# Reshaping a minibinder against a blue copper protein

The surface covered by the binder in this study combines a helical stretch, rich in methionine and positively charged side chains, with neighbouring loops and the edge of a strand. It belongs to a blue (type 1) copper domain-containing protein from Pseudomonadota.

Target sequence: MNRIIPLVILVLFSTNGFSAASHSQLEHDFGKPGDADKVSRIIKLTQVDNMFLPAEVTVTEGETVRFVVKNGGNHKHEMLISSMAELKKAANMRRMYPDKEHTEAYLLQLEPGEQKELVWQFSTAGTVDFACPLPGHFKKMRGKIIVEKK

Starting binder sequence: GEEELERHMERVLEMAYDDVKGDPDITEDELLELTAKGMLAIIYAKKGELSDPEKIDEYASEEELEEMVERLRKVYRRVKRRKRREEAEEEQ

Co-folded model of the target and the binder:
């Protein structure tokens, strides 16, 4: 008579916490979506082919800002708020995957003549970059948000 | 296939030439590295092994990346020669 010894495999599930990608985003956090009821400033930006007007704006740390962006050009434009390193990656993605959809909360996409808004809260003093990462636009179509310490 | 991949490399690098020429914020080496990661992400996605291109570093080895960078450098030399020729013709 063969004896069958049941093998009980105890699988210890270890919770790994956050993914490495999530931690990287938090470490480079340039802010978060803002509460529309707490907006303290409205900043208007105009896009032309191919620049932002103005290309530099100043905000205060902790401030919630409504950006009102008008595409006054003849081409589609974007406004992506991030770091320069992430903007380079975004530009590469647009070159590699021209048909990919993009849905980031810190992204506006505007057809010619459109106006859109982005409400953002800036949490850390320093410089935040923005750009249109579309192919052929990225080199010239950039700006800076200077986040001043309270 | 390989022909489609090669055409995609050229298309991407033609756009990249316009984005990088004279730009103090991105080097050619950095551009080629970003492009190589994108190309490897396409390859791994076609094999059914990758769904998020941003996770390519978890799949591609350093050797694979270096090989793709070198392949793209050869393609980019062709692209640069063509672009410079076109620019010279426009000046005439």
């Amino acid at each position: 008579m063969n004896r069958i010894i049941p093998l009980v495999i105890l699988v210890l599930f270890s919770t790994n916490g956050f993914s490495a990608a999530s931690h990287s985003q938090l470490e480079h956090d340039f802010g978060k979506p803002g509460d529309a009821d707490k907006v303290s400033r409205i900043i208007k930006l105009t896009q032309v082919d191919n620049m932002f007007l103005p290309a530099e704006v100043t905000v205060t740390e902790g401030e919630t800002v409504r950006f009102v962006v008008k595409n006054g050009g003849n081409h589609k434009h974007e406004m992506l708020i991030s770091s320069m390193a992430e903007l380079k990656k975004a530009a590469n993605m647009r070159r590699m995957y021209p048909d990919k959809e993009h849905t980031e909360a810190y992204l506006l996409q505007l057809e010619p003549g459109e106006q859109k808004e982005l409400v953002w809260q800036f949490s850390t003093a320093g410089t935040v970059d923005f750009a249109c990462p579309l192919p052929g636009h990225f080199k010239k179509m950039r700006g800076k948000i200077i986040v001043e310490k309270k | 296939g390989e022909e489609e991949l090669e055409r995609h490399m050229e298309r991407v690098l033609e756009m990249a030439y316009d984005d990088v020429k004279g730009d103090p914020d991105i080097t050619e080496d950095e551009l080629l590295e970003l492009t190589a990661k994108g190309m490897l992400a396409i390859i791994y996605a076609k094999k059914g092994e990758l769904s998020d291109p941003e996770k390519i570093d978890e799949y591609a080895s350093e050797e694979e990346l270096e090989e793709m960078v070198e392949r793209l450098r050869k393609v980019y030399r062709r692209v640069k020669r063509r672009k410079r020729r076109e620019e010279a013709e426009e000046e005439q």

The 92-residue binder met this surface with its first two helices and the loops that followed them. In each round, a script mutated the best design so far, called the incumbent, and the variant was compared with it. All structures and binding effects described here were computed, and none was measured in a laboratory.

## Round 1: P53F

Binder P53, in the loop after helix 2, rested against target M93 and Y97. With phenylalanine in its place, the modelled interface deteriorated.

F53 only grazed M93 and lost Y97. The binder moved, and its L34 gave up a backbone hydrogen bond to target N92. Proline's compact ring and restricted backbone may have fitted the loop to this surface better.

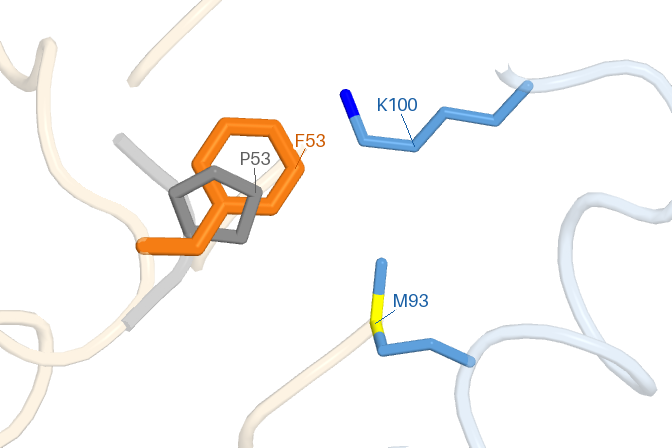
P53F near target M93 and K100, with the old side chain in gray, the new one in orange and target residues in blue. Throughout, dashed lines are the polar contacts of just the one model drawn; the text counts only contacts that most of the models share.

## Round 2: G38A

G38, in binder helix 2, made only faint contact with target M96 and Y97. Adding a methyl group was predicted to weaken binding.

A38 pressed against M96, but the binder was displaced, losing both the L34 bond to target N92 and the contact of its M15 with target P135. The helix probably ran too close to the target here to accommodate a side chain.

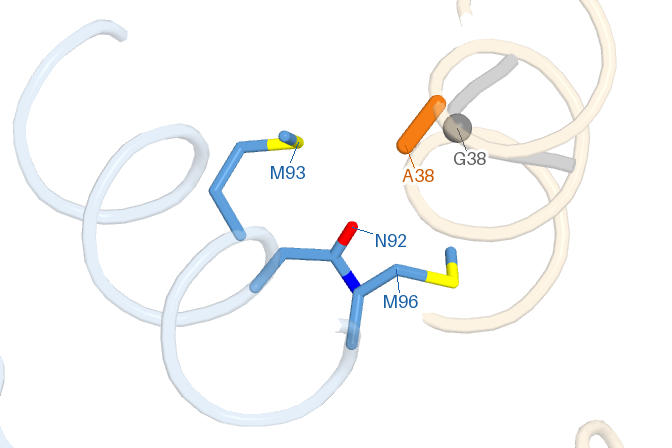
G38A beside target N92, M93 and M96.

## Round 3: I26W

I26, in the loop between binder helices 1 and 2, lay against target K88. Substituting tryptophan improved the modelled interface, and the variant became the incumbent.

The binder resettled, with W26 touching both K88 and target F138. The broad indole ring plausibly spanned the gap between the lysine's hydrocarbon stem and the aromatic ring, which isoleucine had been too small to do.

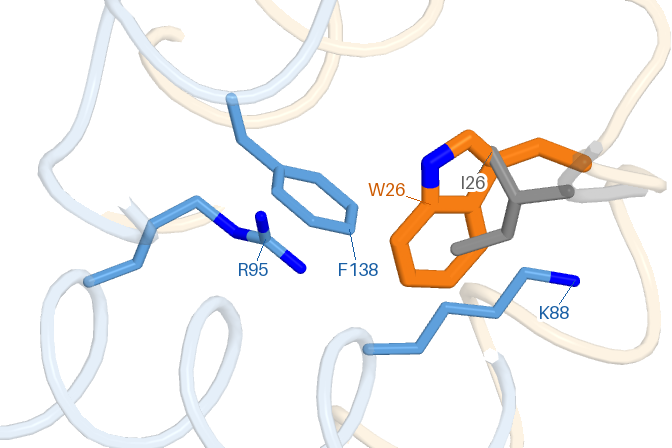
I26W among target K88, R95 and F138.

## Round 4: A16L and D25E

A16, in binder helix 1, nestled against target R95. Binder loop residue D25 formed a salt bridge with target R142 and a backbone hydrogen bond to target K88. Together, the mutations were predicted to be very harmful.

L16 hardly reached R95, and the repositioned binder lost the contacts of its H8 with target M96. E25 kept the K88 bond and lay against target M84 and R142, without the salt bridge. Crowding by leucine was a possible cause, but this round could not separate the mutations.

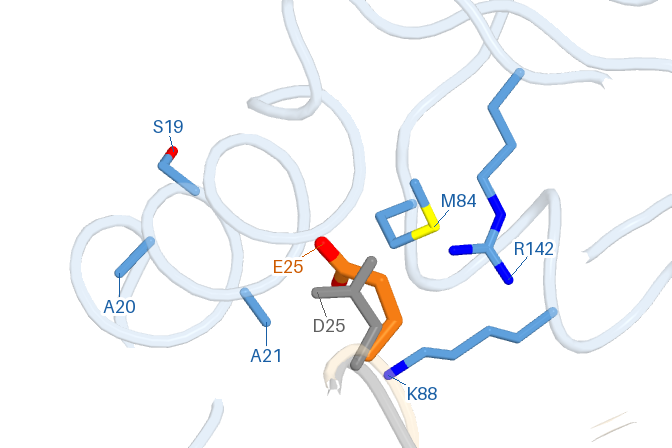
D25E with target M84, K88 and R142.

## Round 5: D19I

D19, in binder helix 1, formed a salt bridge with target R95, touched target P135 and hydrogen-bonded to the backbone of target G136. By the model, the isoleucine variant was much less likely to bind.

I19 merely brushed R95, and hydrogen bonds gained elsewhere as the binder moved did not compensate. The carboxylate had apparently tied the target's helix to its nearby loop in a way that a hydrocarbon could not.

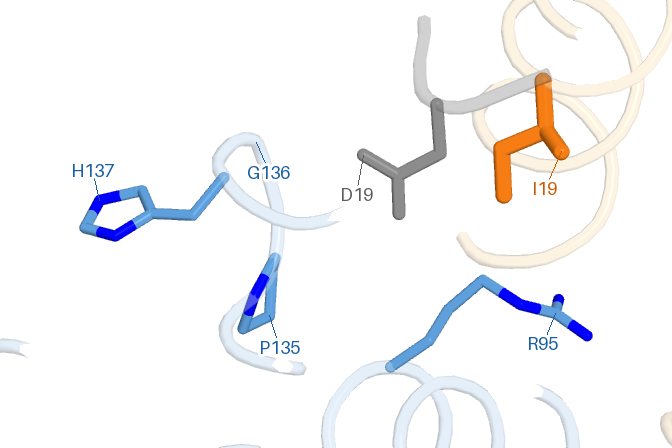
D19I near target R95, P135 and G136.

## Round 6: D18F and D19A

Binder D18, in helix 1, had marginal contact with target K139, while D19 linked target R95, P135 and G136. The modelled interface deteriorated sharply when both were replaced.

In the altered pose, F18 made a backbone hydrogen bond to K139, but A19 retained none of the aspartate's interactions. Losing that carboxylate was a likely cause, given round 5, although a contribution from phenylalanine could not be excluded.

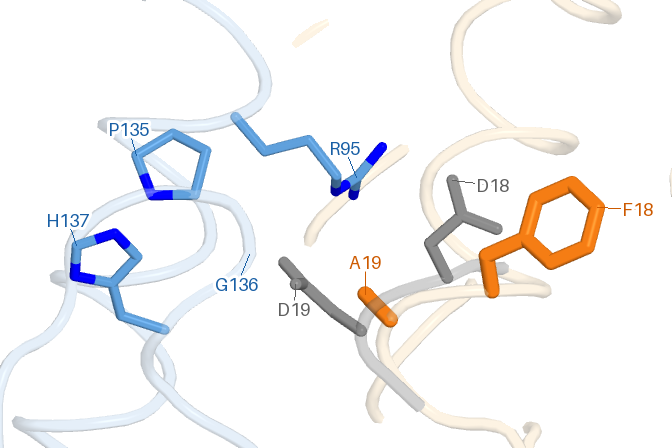
D18F and D19A, shown with target R95, P135 and G136.

## Round 7: K21D and A41V

Binder loop residue K21 made a backbone hydrogen bond to target K139, and A41 in helix 2 skimmed target Y97. The pair was predicted to be harmless but offered no gain, so the incumbent stayed.

D21 preserved the bond and V41 remained peripheral, though the binder shifted and its P53 left target M93 and Y97. A main-chain bond can survive a change of side chain, which may explain the tolerance of a charge reversal.

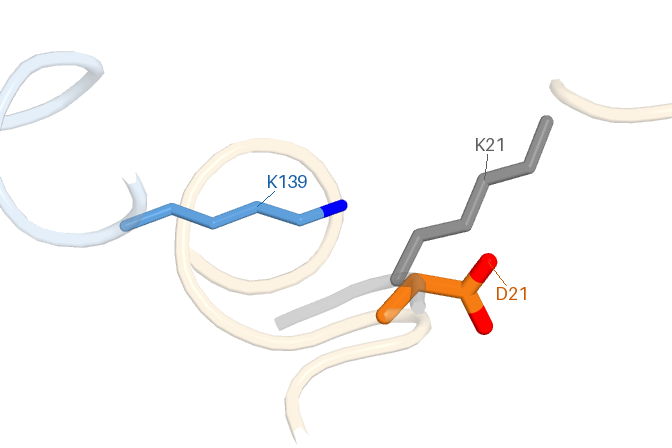
K21D next to target K139.

## Round 8: D23N and D25N

Both binder loop aspartates formed salt bridges with target R142, and D25 also had its backbone bond to target K88. Converting them to amides was predicted to weaken binding.

The pose changed and both bridges disappeared. N23 was barely within reach of target F138 and R142, while N25 kept the K88 bond and touched target M84. Since asparagine resembles aspartate in size, the loop probably needed some negative charge, though neither position was tested alone.

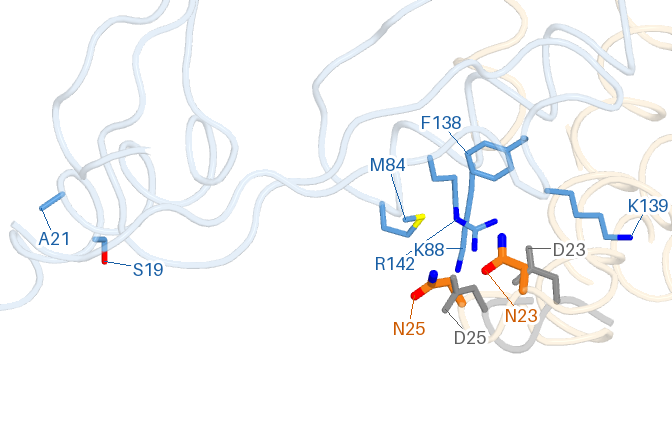
D23N and D25N facing target M84, K88, F138 and R142.

## Round 9: D19L

Leucine replaced the binder aspartate that engaged target R95, P135 and G136. The predicted effect on binding was severely harmful.

L19 found target F138 as the binder rearranged, but the salt bridge and the G136 bond were gone. A new hydrophobic contact seemed a poor exchange for these directional polar interactions, consistent with the other replacements of D19.

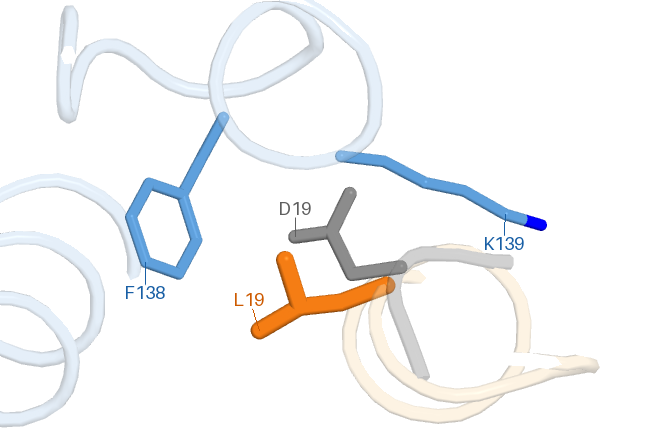
D19L beside target F138 and K139.

## Round 10: D18N and D25E

Binder D18 lay at the fringe of target K139, and D25 held target R142 by a salt bridge and target K88 by a backbone bond. This combination was predicted to strengthen binding and became the incumbent, with W26 retained.

N18 gained a backbone hydrogen bond to K139. E25 kept the K88 bond and traded the salt bridge for close contact with target M84 and R142. Binder L34 also reached target K89, while H8 let go of target M96. Glutamate's extra length may have improved the fit while preserving the loop's charge, but neither mutation could be credited individually.

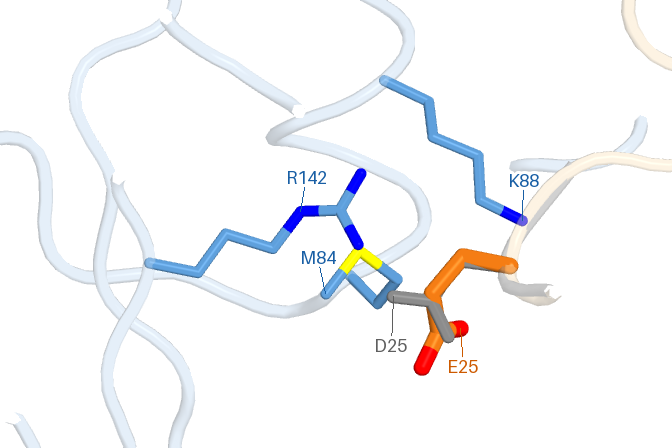
D25E against target M84, K88 and R142.

## Round 11: I42Y

I42, in binder helix 2, leaned on target Y97. The model made the tyrosine variant more likely to bind, and it was carried forward with W26, N18 and E25.

Y42 formed a backbone hydrogen bond to Y97. In the new pose, binder T35 met target M96, and binder D52 and E54 engaged target K100, D52 through a salt bridge. The benefit may have come from this wider reseating, since the backbone bond alone did not explain a preference for tyrosine.

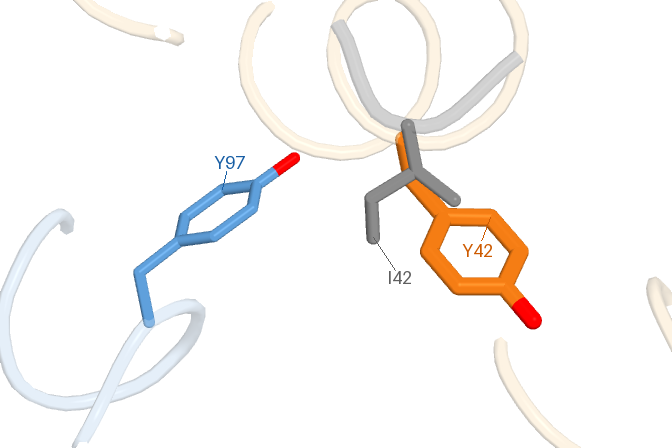
I42Y alongside target Y97.

## Round 12: P53A

Binder P53 now touched target M93, Y97 and K100. Trimming it to alanine was predicted to be harmful.

A53 kept only a trace of contact with M93. The binder moved, gaining contacts along helix 1 but losing those of helix 2 with target K89 and M96, along with the backbone bond from its G38 to Y97. With both larger and smaller replacements disfavoured, proline's shape or rigidity appeared to matter.

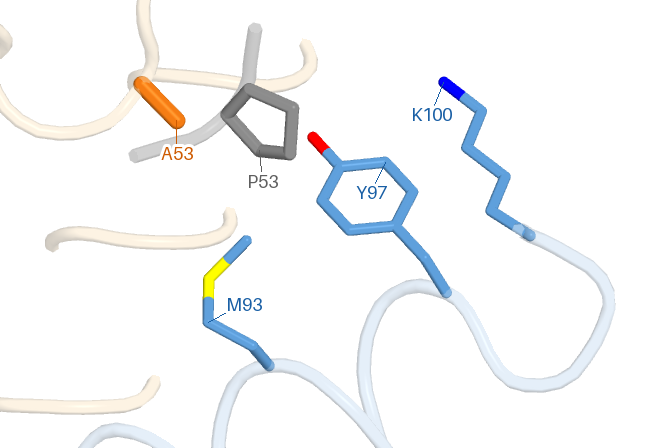
P53A near target M93, Y97 and K100.

## Round 13: L34K

L34, in binder helix 2, sat against target K88, K89 and N92, with a backbone hydrogen bond to N92. Lysine here was predicted to weaken binding greatly.

K34 kept all these contacts, and the only loss was the packing of binder E30 against K88, so contacts alone explained little. The likely cost was a positive charge confined beside two target lysines, whose stems leucine had covered without repulsion.

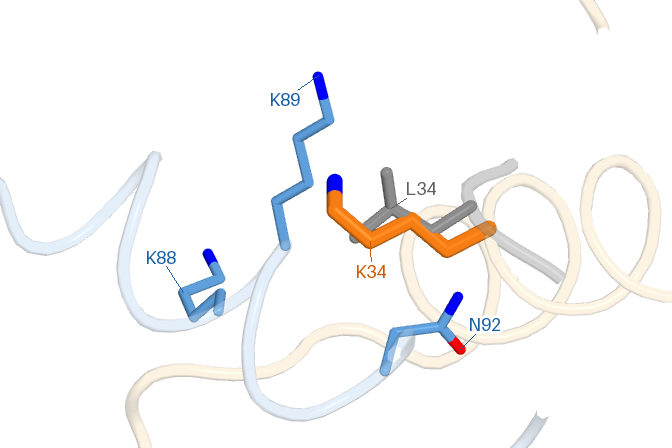
L34K among target K88, K89 and N92.

## Round 14: A16L

Binder A16, tucked against target R95, was changed to leucine, this time alone. The modelled interface deteriorated badly.

Despite its size, L16 had less contact with R95, and binder T35 lost target M96. Alanine probably left the room that the arginine needed. The result also suggested that A16L could account for the loss in round 4.

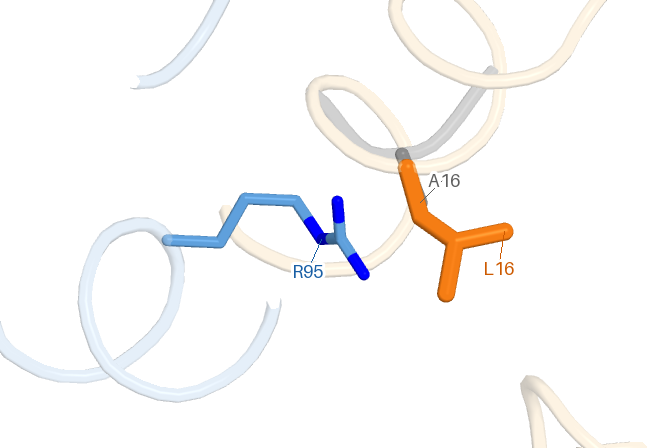
A16L next to target R95.

## Round 15: G38F

Binder G38 made a backbone hydrogen bond to target Y97. Introducing phenylalanine left the design far less likely to bind, by the model.

F38 kept that bond and touched target K89, N92, M93, M96 and Y97. However, the binder lost its L34 bond to N92, its T35 contact with M96 and its D52 salt bridge with target K100. The ring seemed to act as a wedge, making contacts at its neighbours' expense.

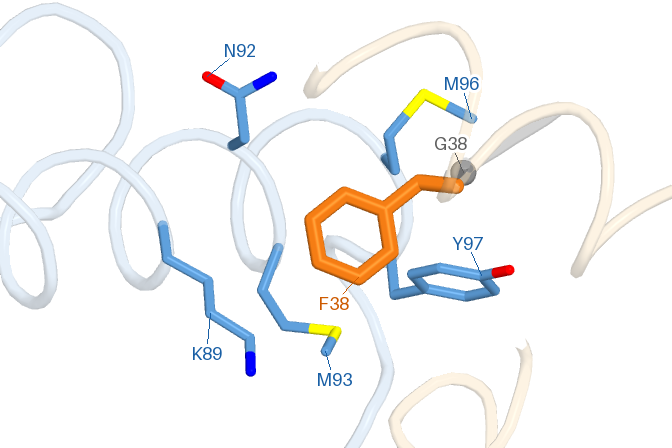
G38F surrounded by target K89, N92, M93, M96 and Y97.

## Round 16: V20E and G38V

V20, in binder helix 1, lightly touched target R95 and K139, while G38 had its backbone bond to target Y97. The double mutation was predicted to be strongly harmful.

E20 gained a salt bridge with R95. V38 contacted target M93, M96 and Y97 but lost the backbone bond, and the bonds from binder N18 to K139 and L34 to target N92 also broke. Bulk at position 38 was the likelier culprit in view of rounds 2 and 15, but the effect of V20E remained unresolved.

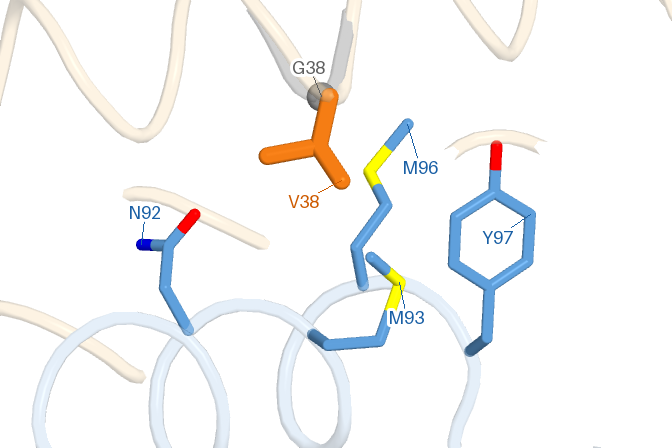
G38V with target N92, M93, M96 and Y97.

## Round 17: E54K

Binder loop residue E54 touched target M93 and formed a salt bridge with target K100, while lying near the like-charged target E104. Reversing its charge was predicted to weaken binding.

K54 found no stable partner, and as the binder moved, its D52 also lost K100. Attraction to that lysine evidently counted for more than any repulsion from E104.

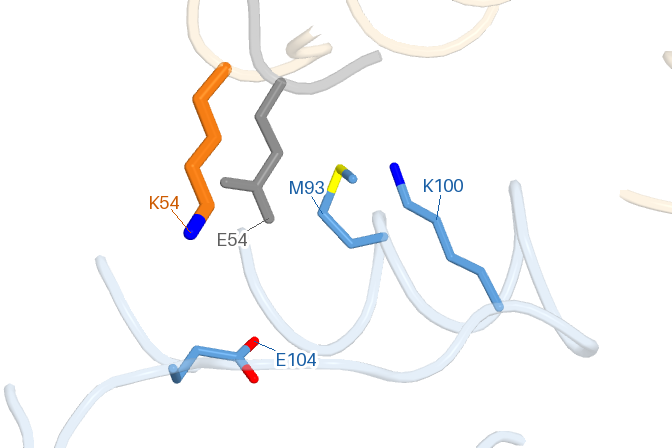
E54K near target M93, K100 and E104.

## Round 18: M15R

M15, in binder helix 1, lay along target R95. Arginine left predicted binding essentially unchanged and was not adopted.

R15 maintained the contact. Its long stem could presumably stand in for methionine while its charged tip avoided that of R95.

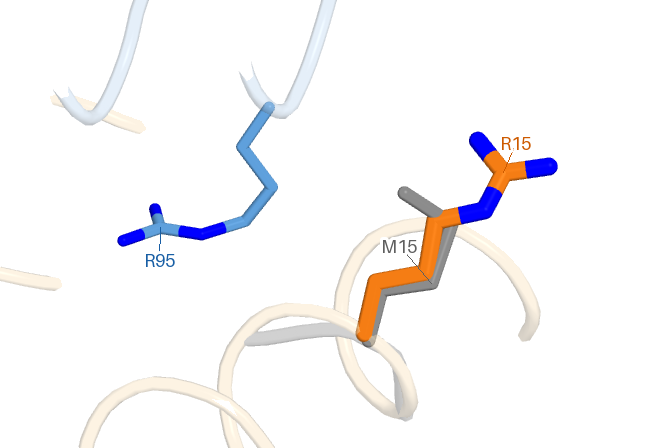
M15R alongside target R95.

## The final design

The best design was the incumbent from round 11, carrying D18N, D25E, I26W and I42Y. It was predicted to bind far better than the starting design, and its interface was modelled with confidence.

Final binder sequence: GEEELERHMERVLEMAYNDVKGDPEWTEDELLELTAKGMLAYIYAKKGELSDPEKIDEYASEEELEEMVERLRKVYRRVKRRKRREEAEEEQ

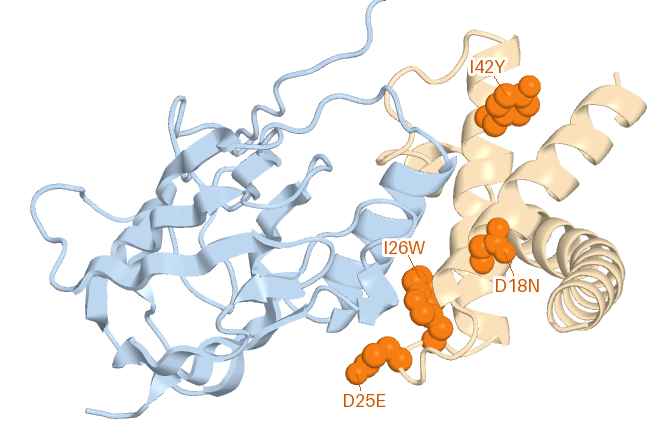
The final complex, with the target in pale blue, the binder in pale orange and the side chains that differ from the start as orange spheres.

## What the target wants from a binder

The predictions favoured acidic binder residues facing the target's basic ones. The clearest case was D19, which joined target R95 to the backbone of G136. An acidic loop, with D23 and E25, suited target R142, and D52 and E54 suited target K100.

Between these anchors, the model preferred closely matched shapes: a large aromatic at binder position 26 to span target K88 and F138, leucine at 34 over target K88, K89 and N92, tyrosine at 42 beside target Y97, and proline at 53. Binder positions 15, 21 and 41 tolerated the changes tried, and N18 was favoured only as part of a pair with E25.

The predictions argued against replacing the binder's D19 with a hydrophobic residue, neutralising both loop acids, putting lysine at 34 or 54, and enlarging A16 or G38. At those tight positions, small residues were favoured even when a larger one touched more of the target.